Designing a nanobody against a bacterial XRE family regulator

How can one protein surface complement charged and greasy side chains that lie side by side? This largely helical site, on a bacterial transcriptional regulator of the XRE family, mixes arginines and glutamates with leucines and an isoleucine.

Target sequence: MFNKNMEIESLLKRLGQRLKEARLARNESQALFAERLGLTRQSYSRMEKGSPQTLIGNWIAAGSILGRLDDWKDIFAENEDLFAKYEKKSGKRQRAGTRRNQRK

Starting nanobody: DVQLVESGGGLVQPGGSLRLSCAYSGSISGIAFMDWYRQAPGKERELVAGIAIRRAGYADSTNYADSVKGRFTISRDSAKNTVYLQMNSLKPEDTAVYYCNAQVRRSGLVYVYWGQGTQVTVSS

The two are predicted to dock like this:
């Protein structure tokens, strides 16, 4: 097998690269975009490189500035929340007496 | 909360000028940035110009999309709580709904507020 930590690092680098592309599309320097986030230019530069030390709040704030806050809304949604929404839409509810799906 | 109201849009011939205004009100302390965006039909909203509001004694910093550099000027009148976008040498490609945006930093968070937009149409 594959090293799951390499997948995490690859994802972070991809996220940082996508952020860099979004900033460049706005014609903004690293210094300017860092200021929008309340970061030093150095800290922001590491964010664009996919640093695992970047706080999640900074990623979410970047999303908000870029008009992409909705990308974050369901990232940790529970499966039962999705099933409950689906069941309401379909007008059906699972009738099994099991408790398998009730754990939180 | 911050409320933003854009005005000054309209129909203008190519080569003409318009000045857009964005009046801001409400909880306006802590506004750190104000920006103009635009969105043409069927296109994504894009940043046009931004102004970083500096501390007293420092000039505001401005930034522009390449497509509008030299033609558009963003400015601020803090006494009137208004940001302006002066648009000169208008082209049909500038046709869009223009939106004002304000960015507030408070308690380590970034809050973003949008206006309702004003239409600019550049056509002969």

Numbering runs sequentially along each chain, not by an antibody scheme. All structures are computed, and every effect on binding comes from a calculated interface score rather than an experiment. Each design makes replacements in the incumbent, the best binder so far, and is compared with it.

Problem. What follows from G to S at position 30 in CDR1 and V to I at 110 in CDR3?

Solution. The score is essentially unchanged, so the starting nanobody stays. Position 30 makes no lasting contact either way. V110 rests against target A61 and I65, whereas I110 meets L37 and A61, trading one hydrophobic neighbor for another.

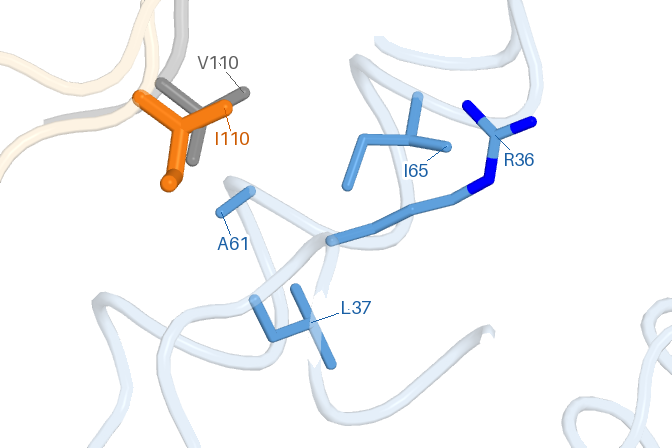
V to I at 110 near target R36, L37, A61 and I65, with the old side chain gray, the new orange and the target blue. Throughout, dashed lines are the polar contacts of just the one model drawn; the description keeps to bonds found in a majority of the models.

Problem. How does G to S at position 30 fare with V to M at 112 in CDR3?

Solution. The predicted gain is large, and this becomes the incumbent. V112 lies against target S64, while M112 reaches I65, a better chemical match for a long nonpolar chain. Binder framework N63 also gains a hydrogen bond to the target R26 backbone. With S30 still making no steady contact, methionine is the likelier cause.

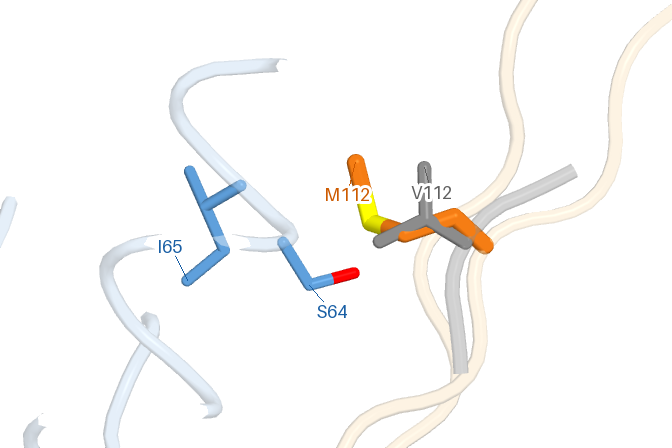
V to M at 112, with target S64 and I65.

Problem. What about A to T at position 32 in CDR1, G to R at 57 in CDR2 and V to I at 110?

Solution. The design ties in silico, and the incumbent stays. Positions 32 and 57 hold no steady contacts before or after. I110 keeps target A61 and I65 and adds a backbone hydrogen bond to S64, without evident benefit.

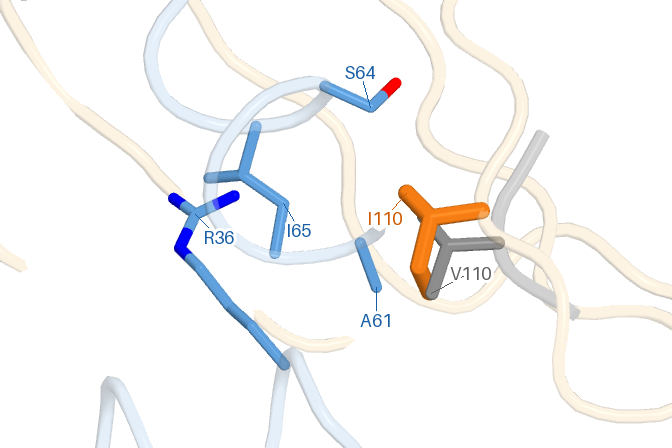
V to I at 110, with target R36, A61, S64 and I65.

Problem. What comes of F to W at position 33 in CDR1 and R to K at 105 in CDR3?

Solution. The pair is plainly inferior by the score. Tryptophan covers target L32, E35 and R36, as phenylalanine does. R105 hydrogen-bonds to the target E35 backbone and lies against G38, but K105 only grazes R36 and G38. Charge alone may not substitute for arginine's reach and hydrogen-bonding geometry.

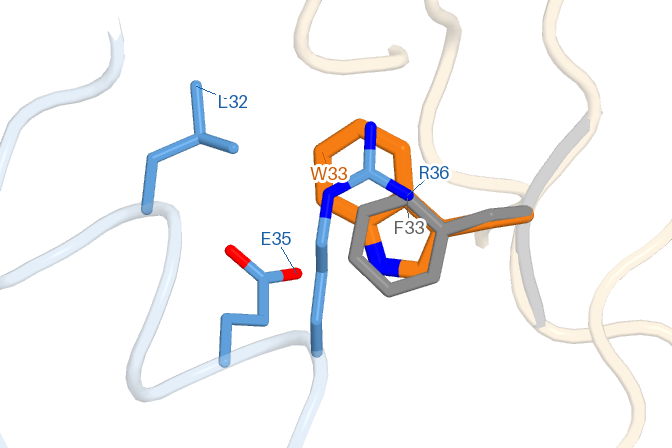
F to W at 33, with target L32, E35 and R36, the old binder overlaid on the new pose.

Problem. How do A to S at position 52 in CDR2 and R to D at 105 compare?

Solution. They bring a large predicted loss. Position 52 is marginal as either residue. D105 gives up arginine's contacts with target E35 and G38 and merely brushes R36. A short acid probably cannot reach that backbone, nor donate a hydrogen bond to it.

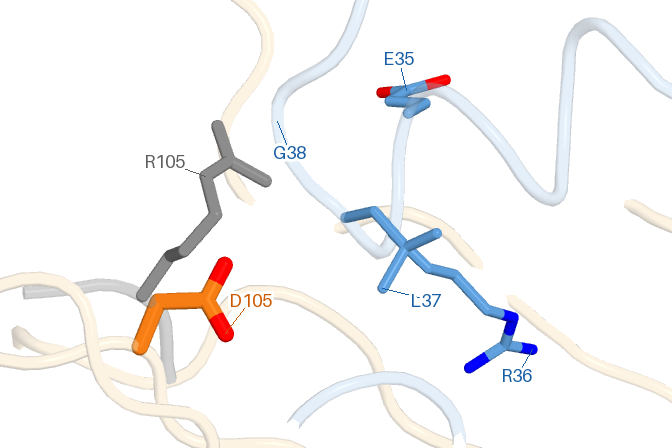
R to D at 105, with target E35, R36, L37 and G38.

Problem. Suppose D to E at position 35 in CDR1 accompanies A to S at 52?

Solution. The design underperforms badly in silico. Binder D35 forms a salt bridge with target R36. The longer glutamate bridges both R26 and R36 but approaches the like charge of target E28, and binder N63 loses its bonds to the target backbone. These costs may outweigh the extra bridge, though S52, which only skims target E35, could contribute.

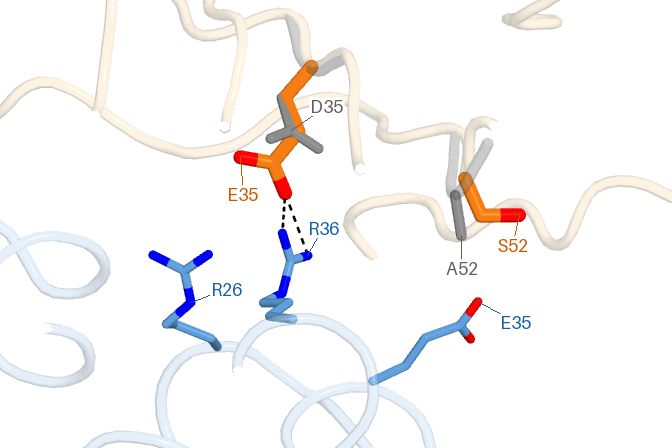
D to E at 35 and A to S at 52, with target R26, E35 and R36, the old binder overlaid on the new pose.

Problem. What results from F to M at position 33, R to I at 54 in CDR2 and V to A at 110?

Solution. A large loss is predicted. M33 keeps target L32 and R36 but not E35, I54 cannot form arginine's salt bridge with E35, and little A110 loses I65. Binder R105 now bridges target E35, apparently too little to compensate.

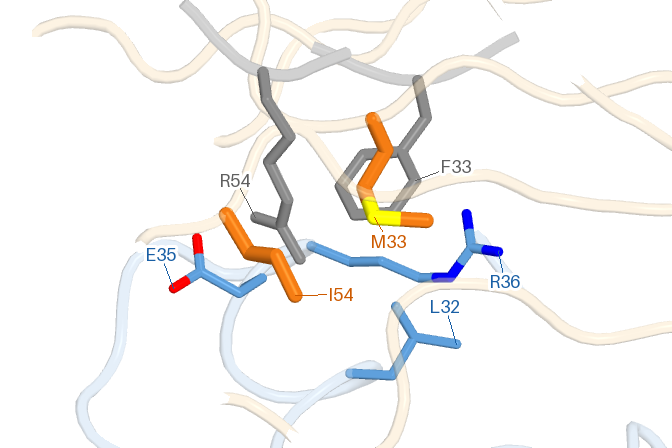
F to M at 33 and R to I at 54, with target L32, E35 and R36.

Problem. What is the effect of A to P at position 52, R to P at 105 and V to L at 110?

Solution. It is a clear predicted loss. P52 settles against target L32, L110 retains A61 and I65, and P105 meets L37 and G38 without arginine's hydrogen bond. Binder R54 loses its bridge to target E35, and framework Y37 its bond to R26. The added packing seemingly does not repay these polar losses.

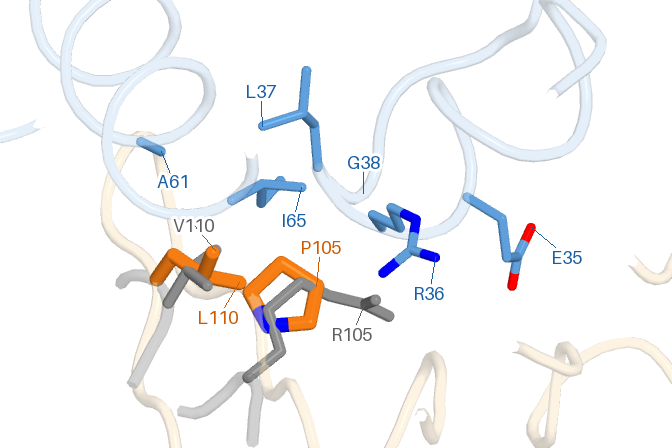
R to P at 105 and V to L at 110, with target E35, R36, L37, G38, A61 and I65.

Problem. How do I to T at position 28 in CDR1, with Q to L at 103 and Y to L at 111 in CDR3, perform?

Solution. The design is clearly superior by the score and becomes the incumbent. Positions 28 and 111 have no steady contacts either way. L103 gives up glutamine's hydrogen bonds to target R36 but still lies against R36 and I65. Leucine plausibly suits isoleucine and arginine's hydrocarbon stem, although its effect is not isolated.

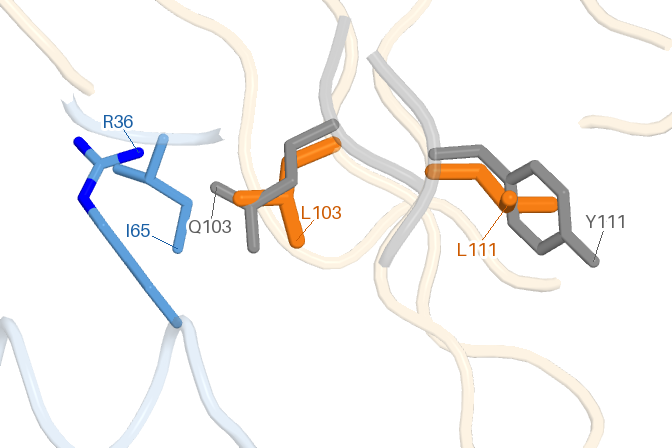
Q to L at 103 and Y to L at 111, with target R36 and I65.

Problem. What happens with R to H at position 105 and M to V at 112?

Solution. The result is far inferior by the score. H105 bonds to the backbone of target R36 instead of E35 and leaves G38, while V112 retreats from I65 to S64. Both shorter side chains may share the blame.

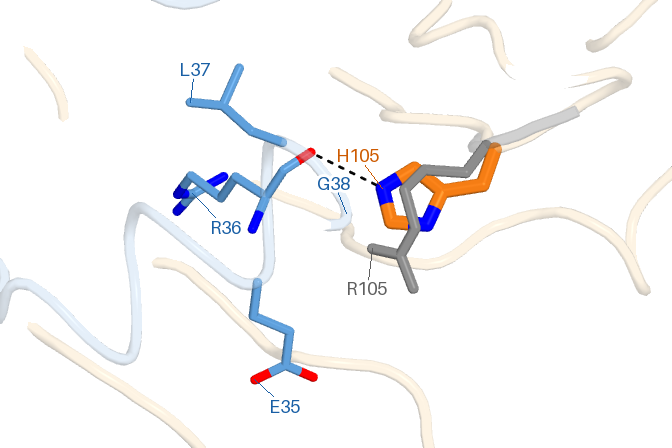
R to H at 105, with target E35, R36, L37 and G38.

Problem. What of F to Y at position 33, V to Y at 110 and M to K at 112?

Solution. The predicted loss is large, and no reliable complex emerges, so new contacts are unknown. Two hydroxyls and a charge enter positions that cover target L32, A61 and I65 in the incumbent, possibly too much polarity there.

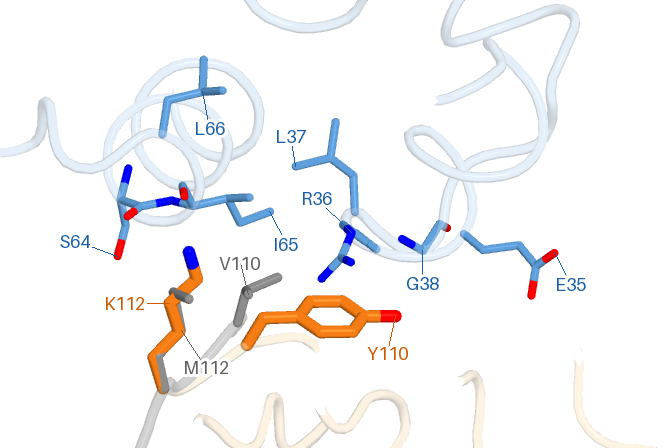
V to Y at 110 and M to K at 112, overlaid on the earlier pose, with target E35 to G38 and S64 to L66.

Problem. How does F to Y at position 33 do with L to E at 103?

Solution. It underperforms severely in silico, and its placement is uncertain. Glutamate could in principle pair with target R36, but burying a charge where leucine meets I65 may be costly. Y33 could also be responsible.

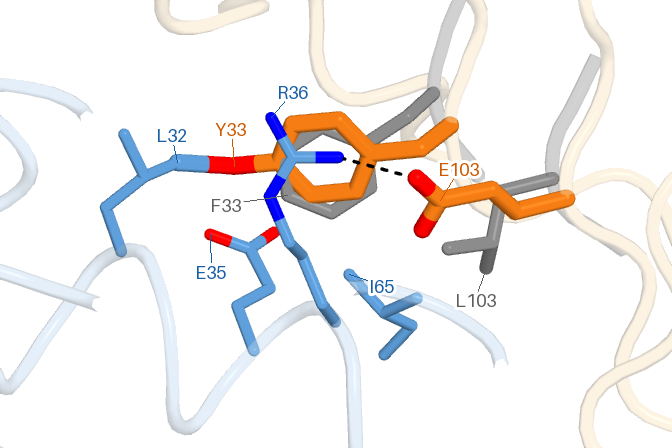
F to Y at 33 and L to E at 103, with target L32, E35, R36 and I65.

Problem. What follows from R to K at position 54, L to Y at 103 and R to Y at 105?

Solution. Again the predicted loss is large. K54 keeps the bridge to target E35, Y103 bonds to R36 and touches I65, and Y105 bonds to the E35 and R36 backbone. Binder V110 loses target I65 and binder N63 loses E28, but the contacts do not readily explain so steep a fall.

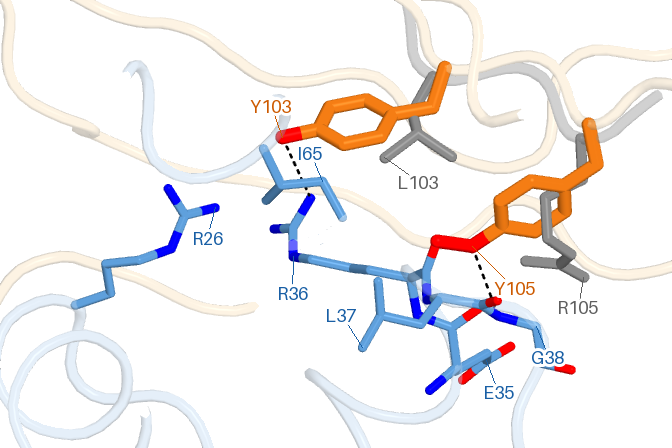
R to Y at 105 and L to Y at 103, with target R26, E35 to G38 and I65.

Problem. What about D to F at position 35, L to Y at 103 and R to V at 105?

Solution. The design is much inferior by the score, with no trustworthy binding arrangement. Phenylalanine cannot supply aspartate's salt bridge to target R36, nor valine's side chain arginine's bond to E35, so lost polar pairing is one plausible cause.

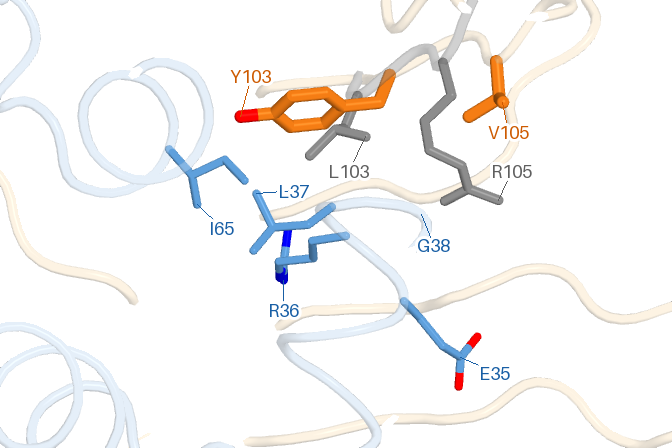
R to V at 105 and L to Y at 103, overlaid on the earlier pose, with target E35 to G38 and I65.

Problem. How do L to A at position 103, R to Y at 105 and M to A at 112 fare?

Solution. They underperform heavily in silico, and the modelled complex is unreliable. The alanines truncate two side chains that cover target I65, probably leaving it exposed, while arginine's grip near E35 is also altered.

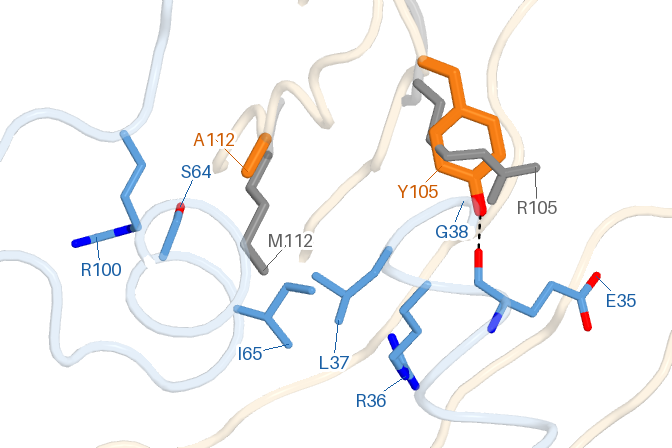
R to Y at 105 and M to A at 112, with target E35 to G38, S64, I65 and R100.

Problem. What comes of F to Q at position 33, R to H at 54 and L to W at 103?

Solution. A large predicted loss comes with no dependable docking. Glutamine removes the ring against target L32, mostly neutral histidine is a poor partner for E35, and tryptophan may crowd R36 and I65. Their effects cannot be separated.

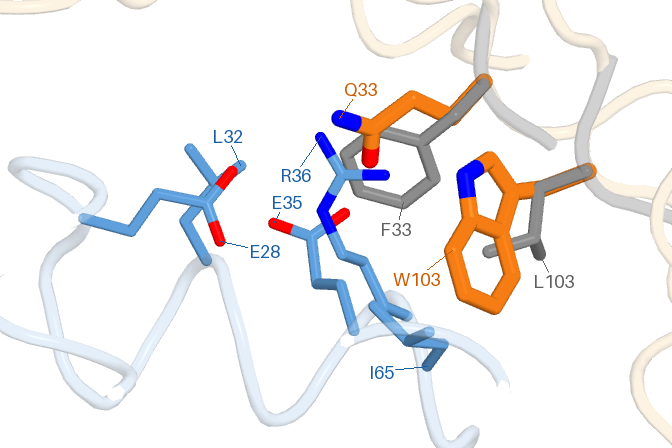
F to Q at 33 and L to W at 103, overlaid on the earlier pose, with target E28, L32, E35, R36 and I65.

Problem. Suppose F to W at position 33 joins D to A at 35 and A to Y at 52?

Solution. This design is far inferior by the score, and its contacts cannot be assigned. Alanine removes the acid facing target R36, and two larger rings may compete for room near L32 and E35.

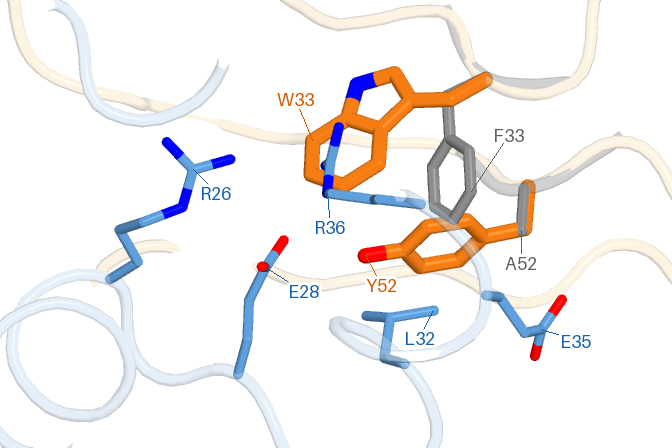
F to W at 33 and A to Y at 52, overlaid on the earlier pose, with target R26, E28, L32, E35 and R36.

Problem. What results from L to Q at position 103, V to I at 110 and M to V at 112?

Solution. It underperforms greatly in silico. Q103 recovers its hydrogen bonds to target R36, I110 exchanges A61 for L37, and V112 slips from I65 to S64. Since isoleucine at 110 appears in two tied designs, the reversions at 103 and 112 are the likelier causes.

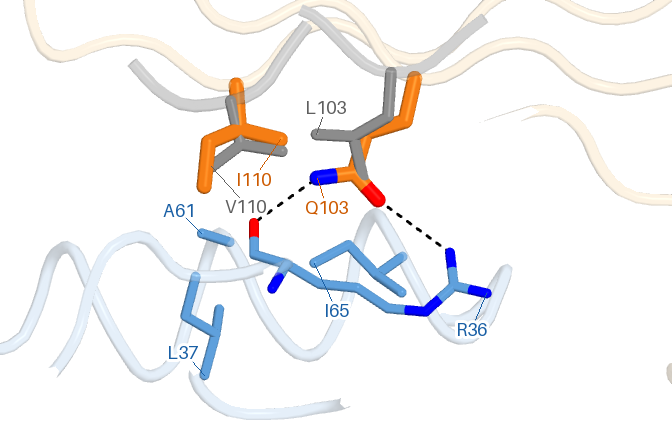
V to I at 110 and L to Q at 103, with target R36, L37, A61 and I65.

The best design overall carries S30, M112, T28, L103 and L111. It is far superior to the start by the score, with a confidently modelled interface.

Final sequence: DVQLVESGGGLVQPGGSLRLSCAYSGSTSSIAFMDWYRQAPGKERELVAGIAIRRAGYADSTNYADSVKGRFTISRDSAKNTVYLQMNSLKPEDTAVYYCNALVRRSGLVLMYWGQGTQVTVSS

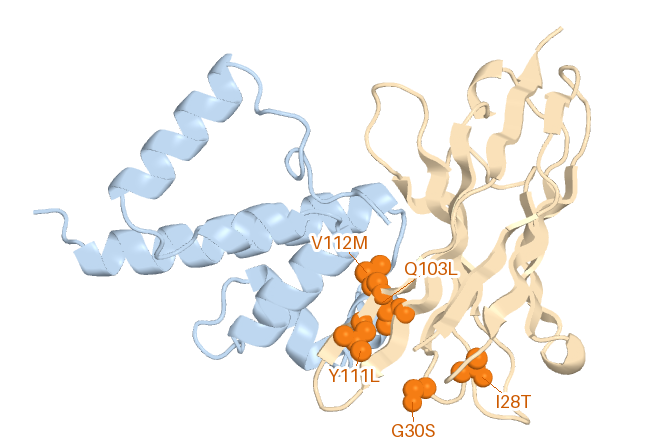
The final complex, with the target pale blue, the binder pale orange and side chains differing from the start as orange spheres.

The predictions favor a nonpolar CDR3 cluster around target I65: leucine at 103, methionine at 112, and valine or isoleucine at 110. Beside it they favor binder F33 over target L32, E35 and R36, a short acid at 35 facing R36, arginine at 54 pairing with E35, and arginine at 105 reaching the E35 backbone. Binder framework Y37, L47, N63, Y64 and D66 hold target R26 to E28, though none is tested by replacement.

The predictions discourage shrinking or charging the cluster, adding bulk at 103, and disturbing positions 33, 35, 54 or 105, with the caution that these replacements always come in combination. Extra hydrogen bonds or salt bridges alone do not ensure a predicted gain on this target.